# Nanobody substitutions against a Collinsella SCP-2 protein

The target is an SCP-2 sterol transfer family protein from Collinsella.

Target sequence: MRELFDARAVLFQSEDEGESLCIECAATREGGLAVLQESDGPLTLWCFEESPHRIETEVAPEDMGALLVHFRADNAGMLPAMLRMRFTGHESGQRIRRMLRGLQVPYRVYENAPVR

Starting nanobody, numbered sequentially: QVQLVESGGGLVQPRGSLRLSCAASGFTFSLSNMSWYRQAPGKEREMVSTISKGDGSTNYSDSVKGRFTISRDNAKNTVYLHMNSLKPEDTAVYYCNAEYGWLEPWGQGTQVTVSS

The two are predicted to dock like this:
Amino acid sequence: MRELFDARAVLFQSEDEGESLCIECAATREGGLAVLQESDGPLTLWCFEESPHRIETEVAPEDMGALLVHFRADNAGMLPAMLRMRFTGHESGQRIRRMLRGLQVPYRVYENAPVR
Amino acid sequence: QVQLVESGGGLVQPRGSLRLSCAASGFTFSLSNMSWYRQAPGKEREMVSTISKGDGSTNYSDSVKGRFTISRDNAKNTVYLHMNSLKPEDTAVYYCNAEYGWLEPWGQGTQVTVSS
């Protein structure tokens, strides 16, 4: 059995008029979910006074239960592909957070430091 | 410039009440979903409450349901968090957040401290 499997998916990616936006999700090593939005450009700078800028949404492993039941997923590793099929577009990260709120799934958000 | 400015934080006794305000400028407030998040020392920023554009539908984390009320005044470009029955566990920096397209501006935060 192959133990290493790609448990990530790009939900949206664009580059237009000097503005880049990438939204992706991944299962974490601990069995949680992460959704990462990274942008760079003049709208990013206008809005956040910082460019590039990253926003990360995380669901801890202990909070994944209702989400896994909702998708009928055996583990977090199945979720990125399932999310990619339902969540596209430049608001994908926010739409996922709205889903999490509707399911009463706790999540955490943080803004990160500079792009690597 | 997009700005969100929180106010109304402070020191309060357990079972006390406090009202937070967040004044918005630089974008069309009525077209944004508004949220309160909080970050306790040593923890990540977590969702507290949200209020939608349009019909004003609200959502609350389980930890604050029945104690906190979110409201908005589109004429004043302001969102409020009425906090009742405060507990030491509510001690945190409280952040205002807007969802305006994929742009998610954040405020600088206001400190709420609940201690006897």

All structures here are computer models, and the effects on binding are predicted from them rather than measured.

## Mutant 1

Binder W102, in CDR3, rests against target E19, L21, S39, L43 and H90, and its backbone hydrogen-bonds to Q37. Does W to E at position 102 leave predicted affinity intact?

Result: No, it drops sharply, and no reliable binding pose emerges. A small, charged side chain probably cannot replace the broad ring, and may repel target E19. The starting design remains the reference, the best design so far.

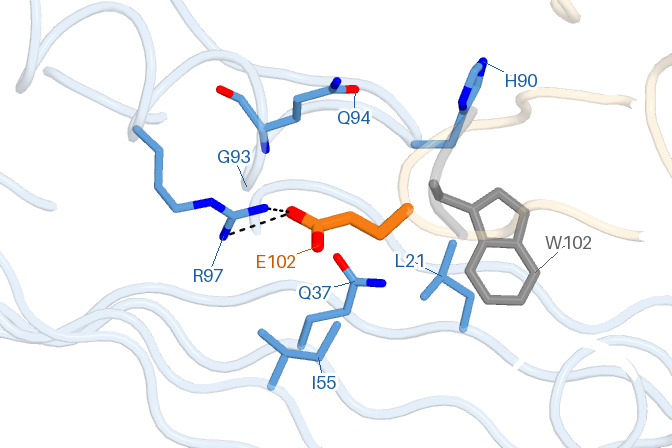
W to E at position 102, with the old side chain gray, the new one orange, and target residues including L21, Q37 and H90 blue. Each close-up shows one of several predicted models, with close polar atoms joined by dashes; only those that persist from model to model count as bonds in the text.

## Mutant 2

Binder L103 lies against W46 and C47 on a target helix. Is L to W at position 103 harmful or helpful to the modelled complex?

Result: Very harmful. The nanobody cannot be placed with confidence, perhaps because tryptophan is too bulky here.

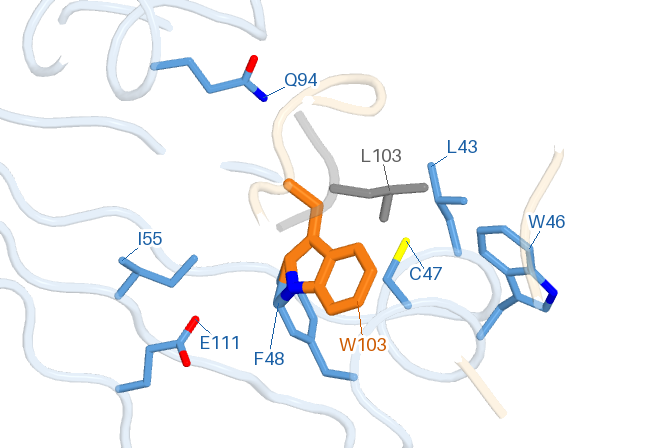
L to W at position 103, beside target L43, W46 and C47.

## Mutant 3

What happens to predicted binding with L to Y at position 103, replacing the same leucine beside target W46 and C47?

Result: It gets much weaker, and the pose is again uncertain. Two failed aromatics suggest limited room beside this helix.

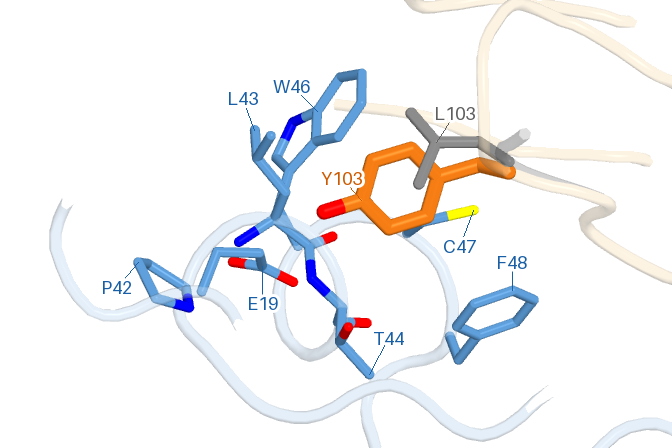
L to Y at position 103, overlaid on the reference pose near target W46 and C47.

## Mutant 4

Binder P105 touches target C47. Give a verdict on P to R at position 105: is predicted binding tighter, looser or the same?

Result: Far looser, with no dependable pose. Proline may brace CDR3 in a way that flexible arginine cannot.

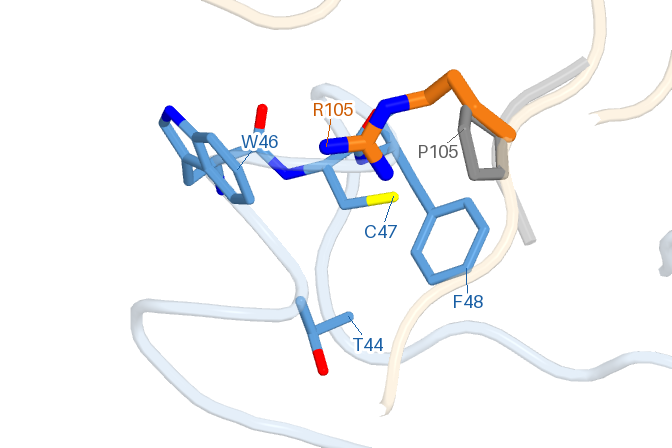
P to R at position 105, overlaid on the reference pose near target W46 and C47.

## Mutant 5

Binder N59 hydrogen-bonds to the backbone of target R101, and binder L103 touches target W46 and C47. Binder E99 and E104 both pair with target R97, E99 also reaching R101. Does predicted affinity survive N to P at position 59, E to G at 99, L to R at 103 and E to D at 104?

Result: No, it falls steeply, leaving no convincing complex. Disrupted salt bridges are a plausible cause, but no single substitution can be blamed.

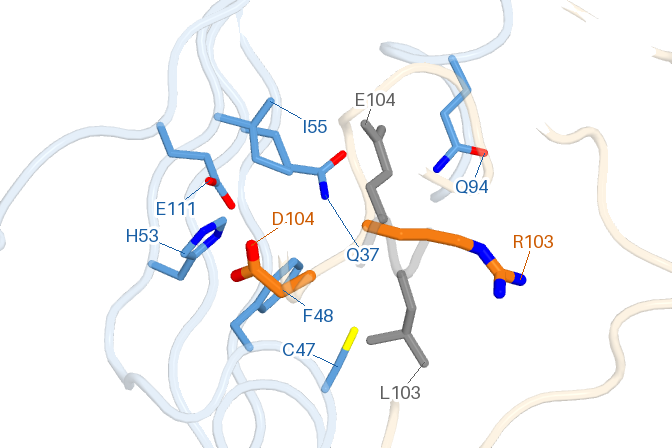
E to D at position 104 and L to R at 103, overlaid on the reference pose near target C47, I55 and Q94.

## Mutant 6

Besides its salt bridge to target R97, binder E104 contacts target I55 and hydrogen-bonds to Q94. Is E to N at position 104 predicted to harm or help the complex?

Result: It harms it badly, and the pose is unresolved. Shorter, neutral asparagine presumably surrenders the salt bridge and offers little in return.

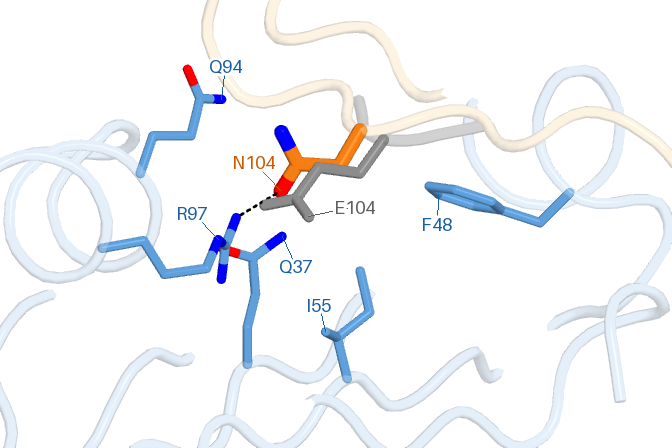
E to N at position 104, with target I55, Q94 and R97.

## Mutant 7

Binder N33 grazes target R98, while binder K53 has no steady partner. Binder L103 meets target W46 and C47, and binder E104 meets target I55, Q94 and R97. What happens to predicted binding with N to D at position 33, K to I at 53, L to V at 103 and E to W at 104?

Result: It improves, and this mutant becomes the reference. In a shifted pose, D33 forms salt bridges with target R98 and R101 and a hydrogen bond with Q94. I53 leans on target R98, V103 keeps target C47, and W104 nestles against target F48, I55, R97 and V109. Binder S52 gains target R98 and R101, while binder Y37 loses target Y107. New charge pairing and hydrophobic packing probably outweigh the lost E104 salt bridge, though the four substitutions share the credit.

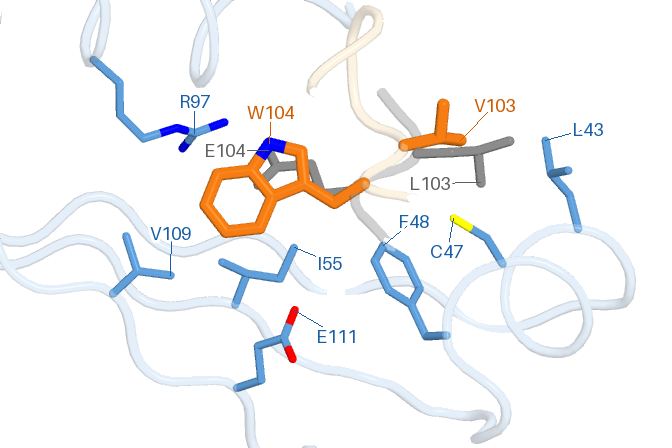
E to W at position 104 and L to V at 103, with target C47, F48, I55 and V109.

## Mutant 8

Binder D33 now engages target Q94, R98 and R101. Is binding expected to be tighter, looser or the same after D to Y at position 33?

Result: Much looser, without a trustworthy pose. Tyrosine removes the negative charge and may crowd the two arginines.

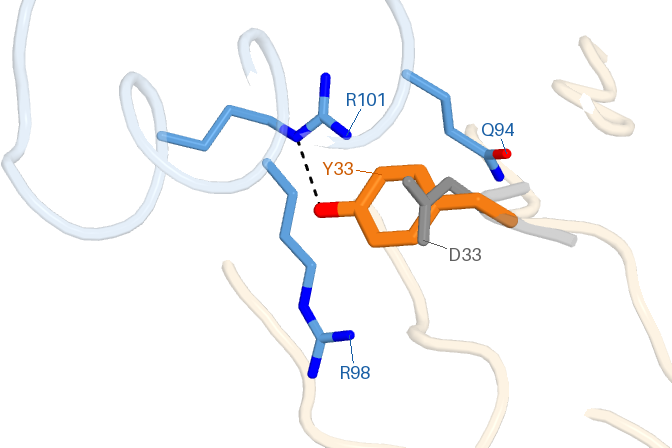
D to Y at position 33, facing target Q94, R98 and R101.

## Mutant 9

Target Q94 lightly touches binder S32 and hydrogen-bonds to the backbones of binder E99 and G101. E99 also pairs with target R97 and R101, and binder I53 contacts target R98. Do S to F at position 32, I to E at 53, E to L at 99 and G to A at 101 leave predicted affinity intact?

Result: No, it drops heavily, and no clear pose remains. Losing the acid at 99 or glycine's flexibility could each contribute.

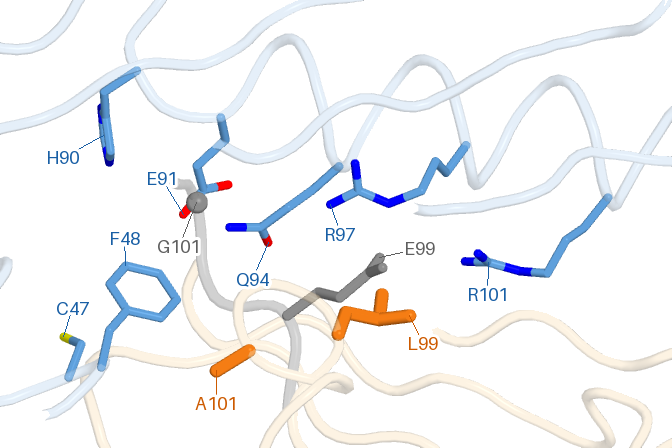
E to L at position 99 and G to A at 101, near target Q94, R97 and R101.

## Mutant 10

Is D to T at position 33, replacing the acid that contacts target Q94, R98 and R101, harmful or helpful to the modelled complex?

Result: Harmful. T33 only brushes target Q94 and R101, and binder S52 and I53 no longer pack against target R98. The missing salt bridges likely explain the decline.

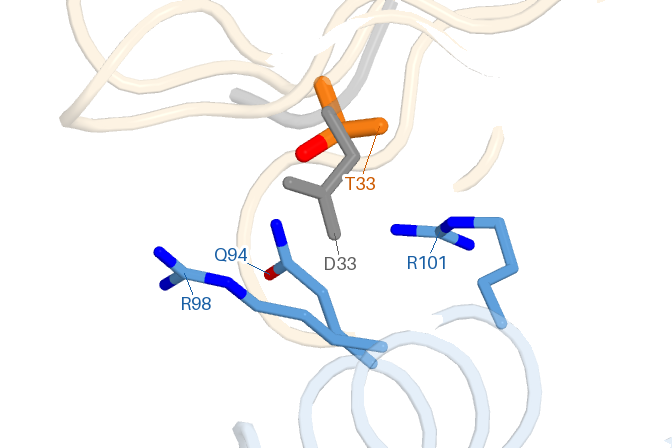
D to T at position 33, with target Q94, R98 and R101.

## Mutant 11

Binder D33 combines its two salt bridges with a hydrogen bond to target Q94. What happens to predicted binding with D to E at position 33?

Result: It weakens. E33 keeps both salt bridges and lies against target R98, but loses Q94, while binder S52 loses its packing against R98. Charge alone seems insufficient: aspartate's shorter reach apparently fits better.

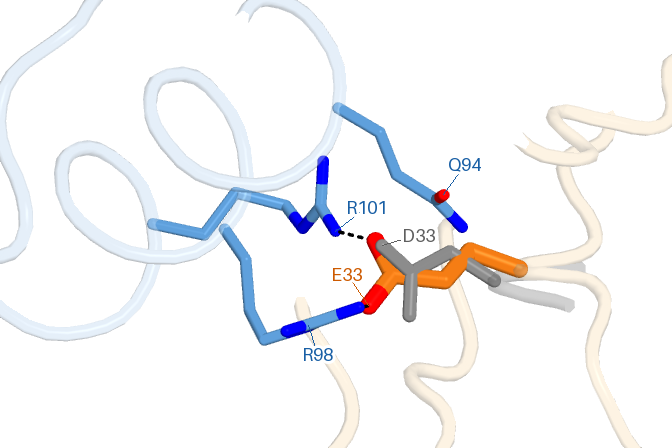
D to E at position 33, with target Q94, R98 and R101.

## Mutant 12

Binder E99 sits against target Q94 and pairs with R97 and R101. Give a verdict on E to H at position 99: tighter, looser or unchanged predicted binding?

Result: Far looser, with the placement in doubt. Mostly neutral histidine is probably a poor partner for these arginines.

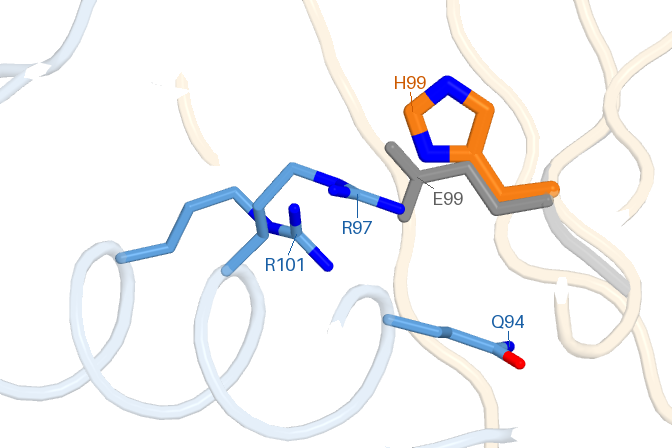
E to H at position 99, beside target Q94, R97 and R101.

## Mutant 13

Binder D33 and I53 both contact target R98, the binder's G101 backbone bonds to target Q94, and binder P105 skims target C47. Is predicted affinity intact after D to E at position 33, I to V at 53, G to L at 101 and P to D at 105?

Result: No, it plunges, and no credible pose appears. E33 alone costs less, so the other substitutions probably add damage, perhaps by distorting CDR3.

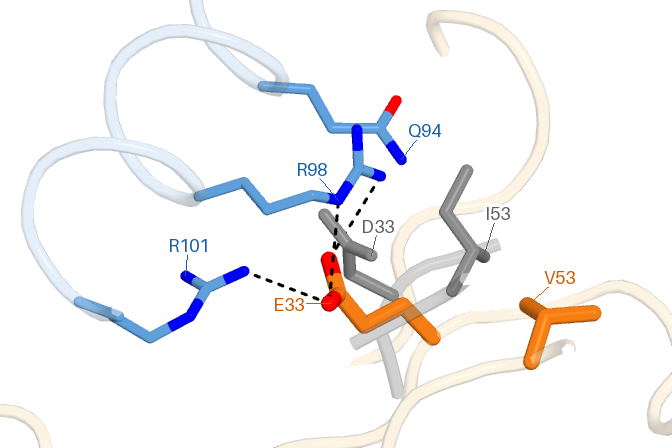
D to E at position 33 and I to V at 53, with target Q94, R98 and R101.

## Mutant 14

Binder S52, in CDR2, touches target R98 and hydrogen-bonds to R101. Is S to N at position 52 harmful or helpful to the predicted complex?

Result: Very helpful, and this becomes the reference. N52 keeps the R101 bond, and binder framework residue Y37 gains a hydrogen bond to target Y107 and packing against Y107 and V109. Some contacts fade, including packing against target R97 and R98 and binder W106's hydrogen bond to target E111. Asparagine may let the framework settle better, though the local contacts do not explain so large a gain.

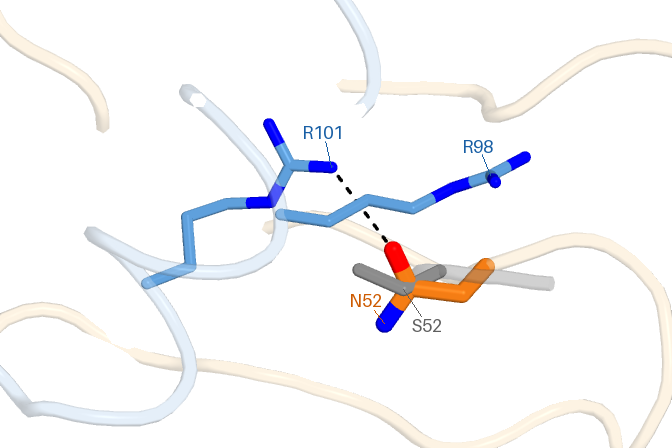
S to N at position 52, beside target R98 and R101.

## Mutant 15

Binder G26, in CDR1, scarcely reaches target W46. What happens to predicted binding with G to L at position 26?

Result: It improves, and L26 joins the reference. Leucine rests against target W46, probably supplying nonpolar contact that glycine cannot.

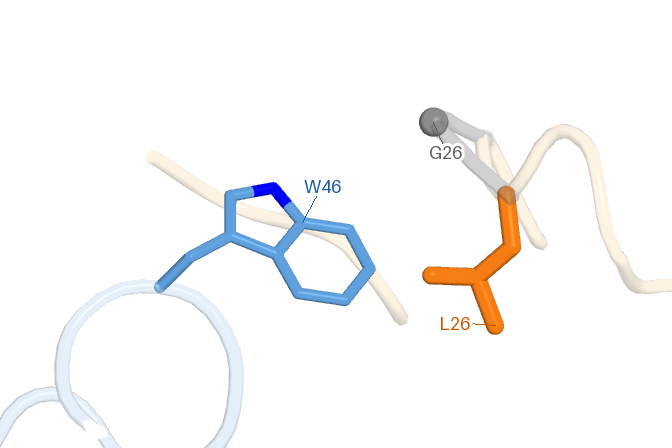
G to L at position 26, beside target W46.

## Mutant 16

Binder L26 contacts target W46, and binder E99 pairs with target R97. Binder I53 and Y100 graze target R98 and Q94, respectively. Is predicted binding tighter, looser or the same with L to N at position 26, I to V at 53, E to F at 99 and Y to Q at 100?

Result: Much looser. N26 lets go of target W46, and F99 touches target Q94 and R97 without a salt bridge. V53 and Q100 stay marginal, and binder Y37 loses its contacts. Together these losses probably outweigh binder W106's restored bond to target E111.

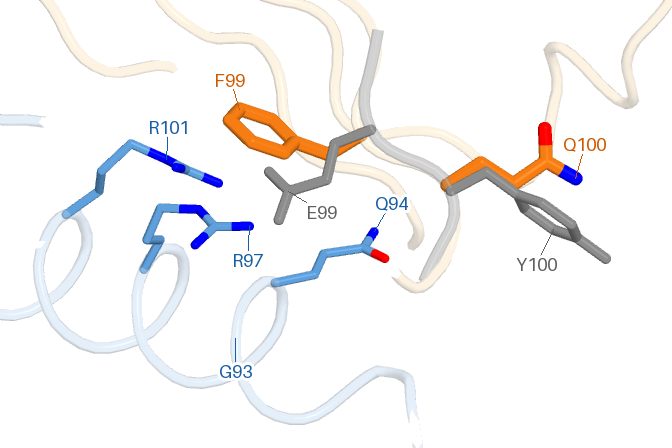
E to F at position 99 and Y to Q at 100, near target Q94 and R97.

## Mutant 17

Does E to G at position 99 alone, removing the side chain that meets target Q94 and R97, preserve predicted affinity?

Result: No, it drops sharply, with no settled pose. Glycine cannot form the salt bridge and may also slacken the loop.

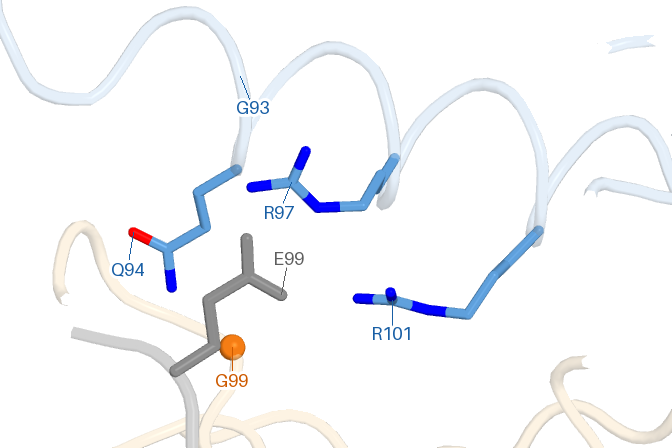
E to G at position 99, overlaid on the reference pose near target Q94, R97 and R101.

## Mutant 18

Binder L26 touches target W46, and binder T50 touches target R101. Binder W102 occupies the target patch around L21 and H90, while binder V103 meets target L43 and C47. Are L to F at position 26, T to I at 50, W to Y at 102 and V to I at 103 together harmful or helpful to the modelled complex?

Result: Very harmful, so the reference stands. Y102 retains most of tryptophan's contacts and adds a hydrogen bond to target E19, and I50 and I103 keep the same partners. However, F26 hardly reaches target W46, and binder Y37 loses target Y107 and V109. Those losses may matter, but the responsible substitution is unclear.

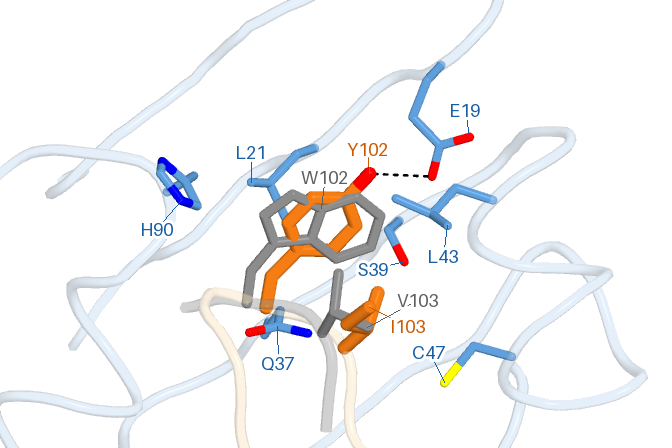
W to Y at position 102 and V to I at 103, with target E19, L21, L43, C47 and H90.

## What this target wants

The best design is mutant 15, predicted to bind far better than the start. It carries L26, D33, N52, I53, V103 and W104.

Final sequence: QVQLVESGGGLVQPRGSLRLSCAASLFTFSLSDMSWYRQAPGKEREMVSTINIGDGSTNYSDSVKGRFTISRDNAKNTVYLHMNSLKPEDTAVYYCNAEYGWVWPWGQGTQVTVSS

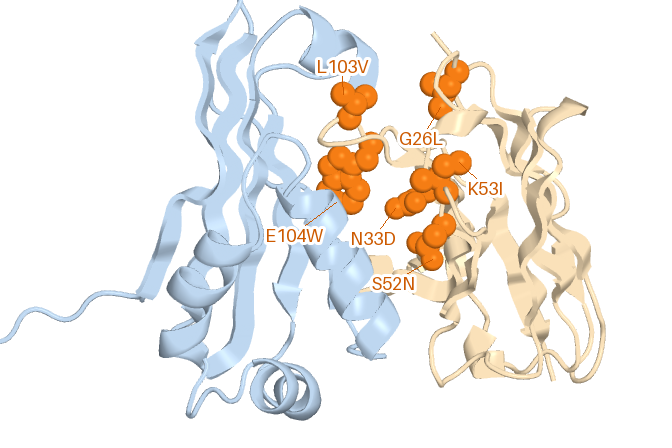
The final complex, with the target pale blue, the binder pale orange, and side chains that differ from the start as orange spheres.

The predictions favor acidic and polar side chains facing the target helix that bears Q94, R97, R98 and R101. On the binder, that means aspartate at 33, glutamate at 99 and asparagine at 52.

Elsewhere they favor well-fitted hydrophobic groups: binder W102 against target L21, L43 and H90, and binder L26 against target W46. Compact V103 and P105 meet target C47, while binder W104 covers target F48, I55 and V109, although V103 and W104 are supported only as part of a group. Contact between binder Y37 and the target's Y107 and V109 accompanies the best designs.

The predictions argue against removing the acids at binder positions 33 and 99, lengthening the one at 33, placing large aromatics at 103, or introducing glutamate at 102, asparagine at 104 or arginine at 105.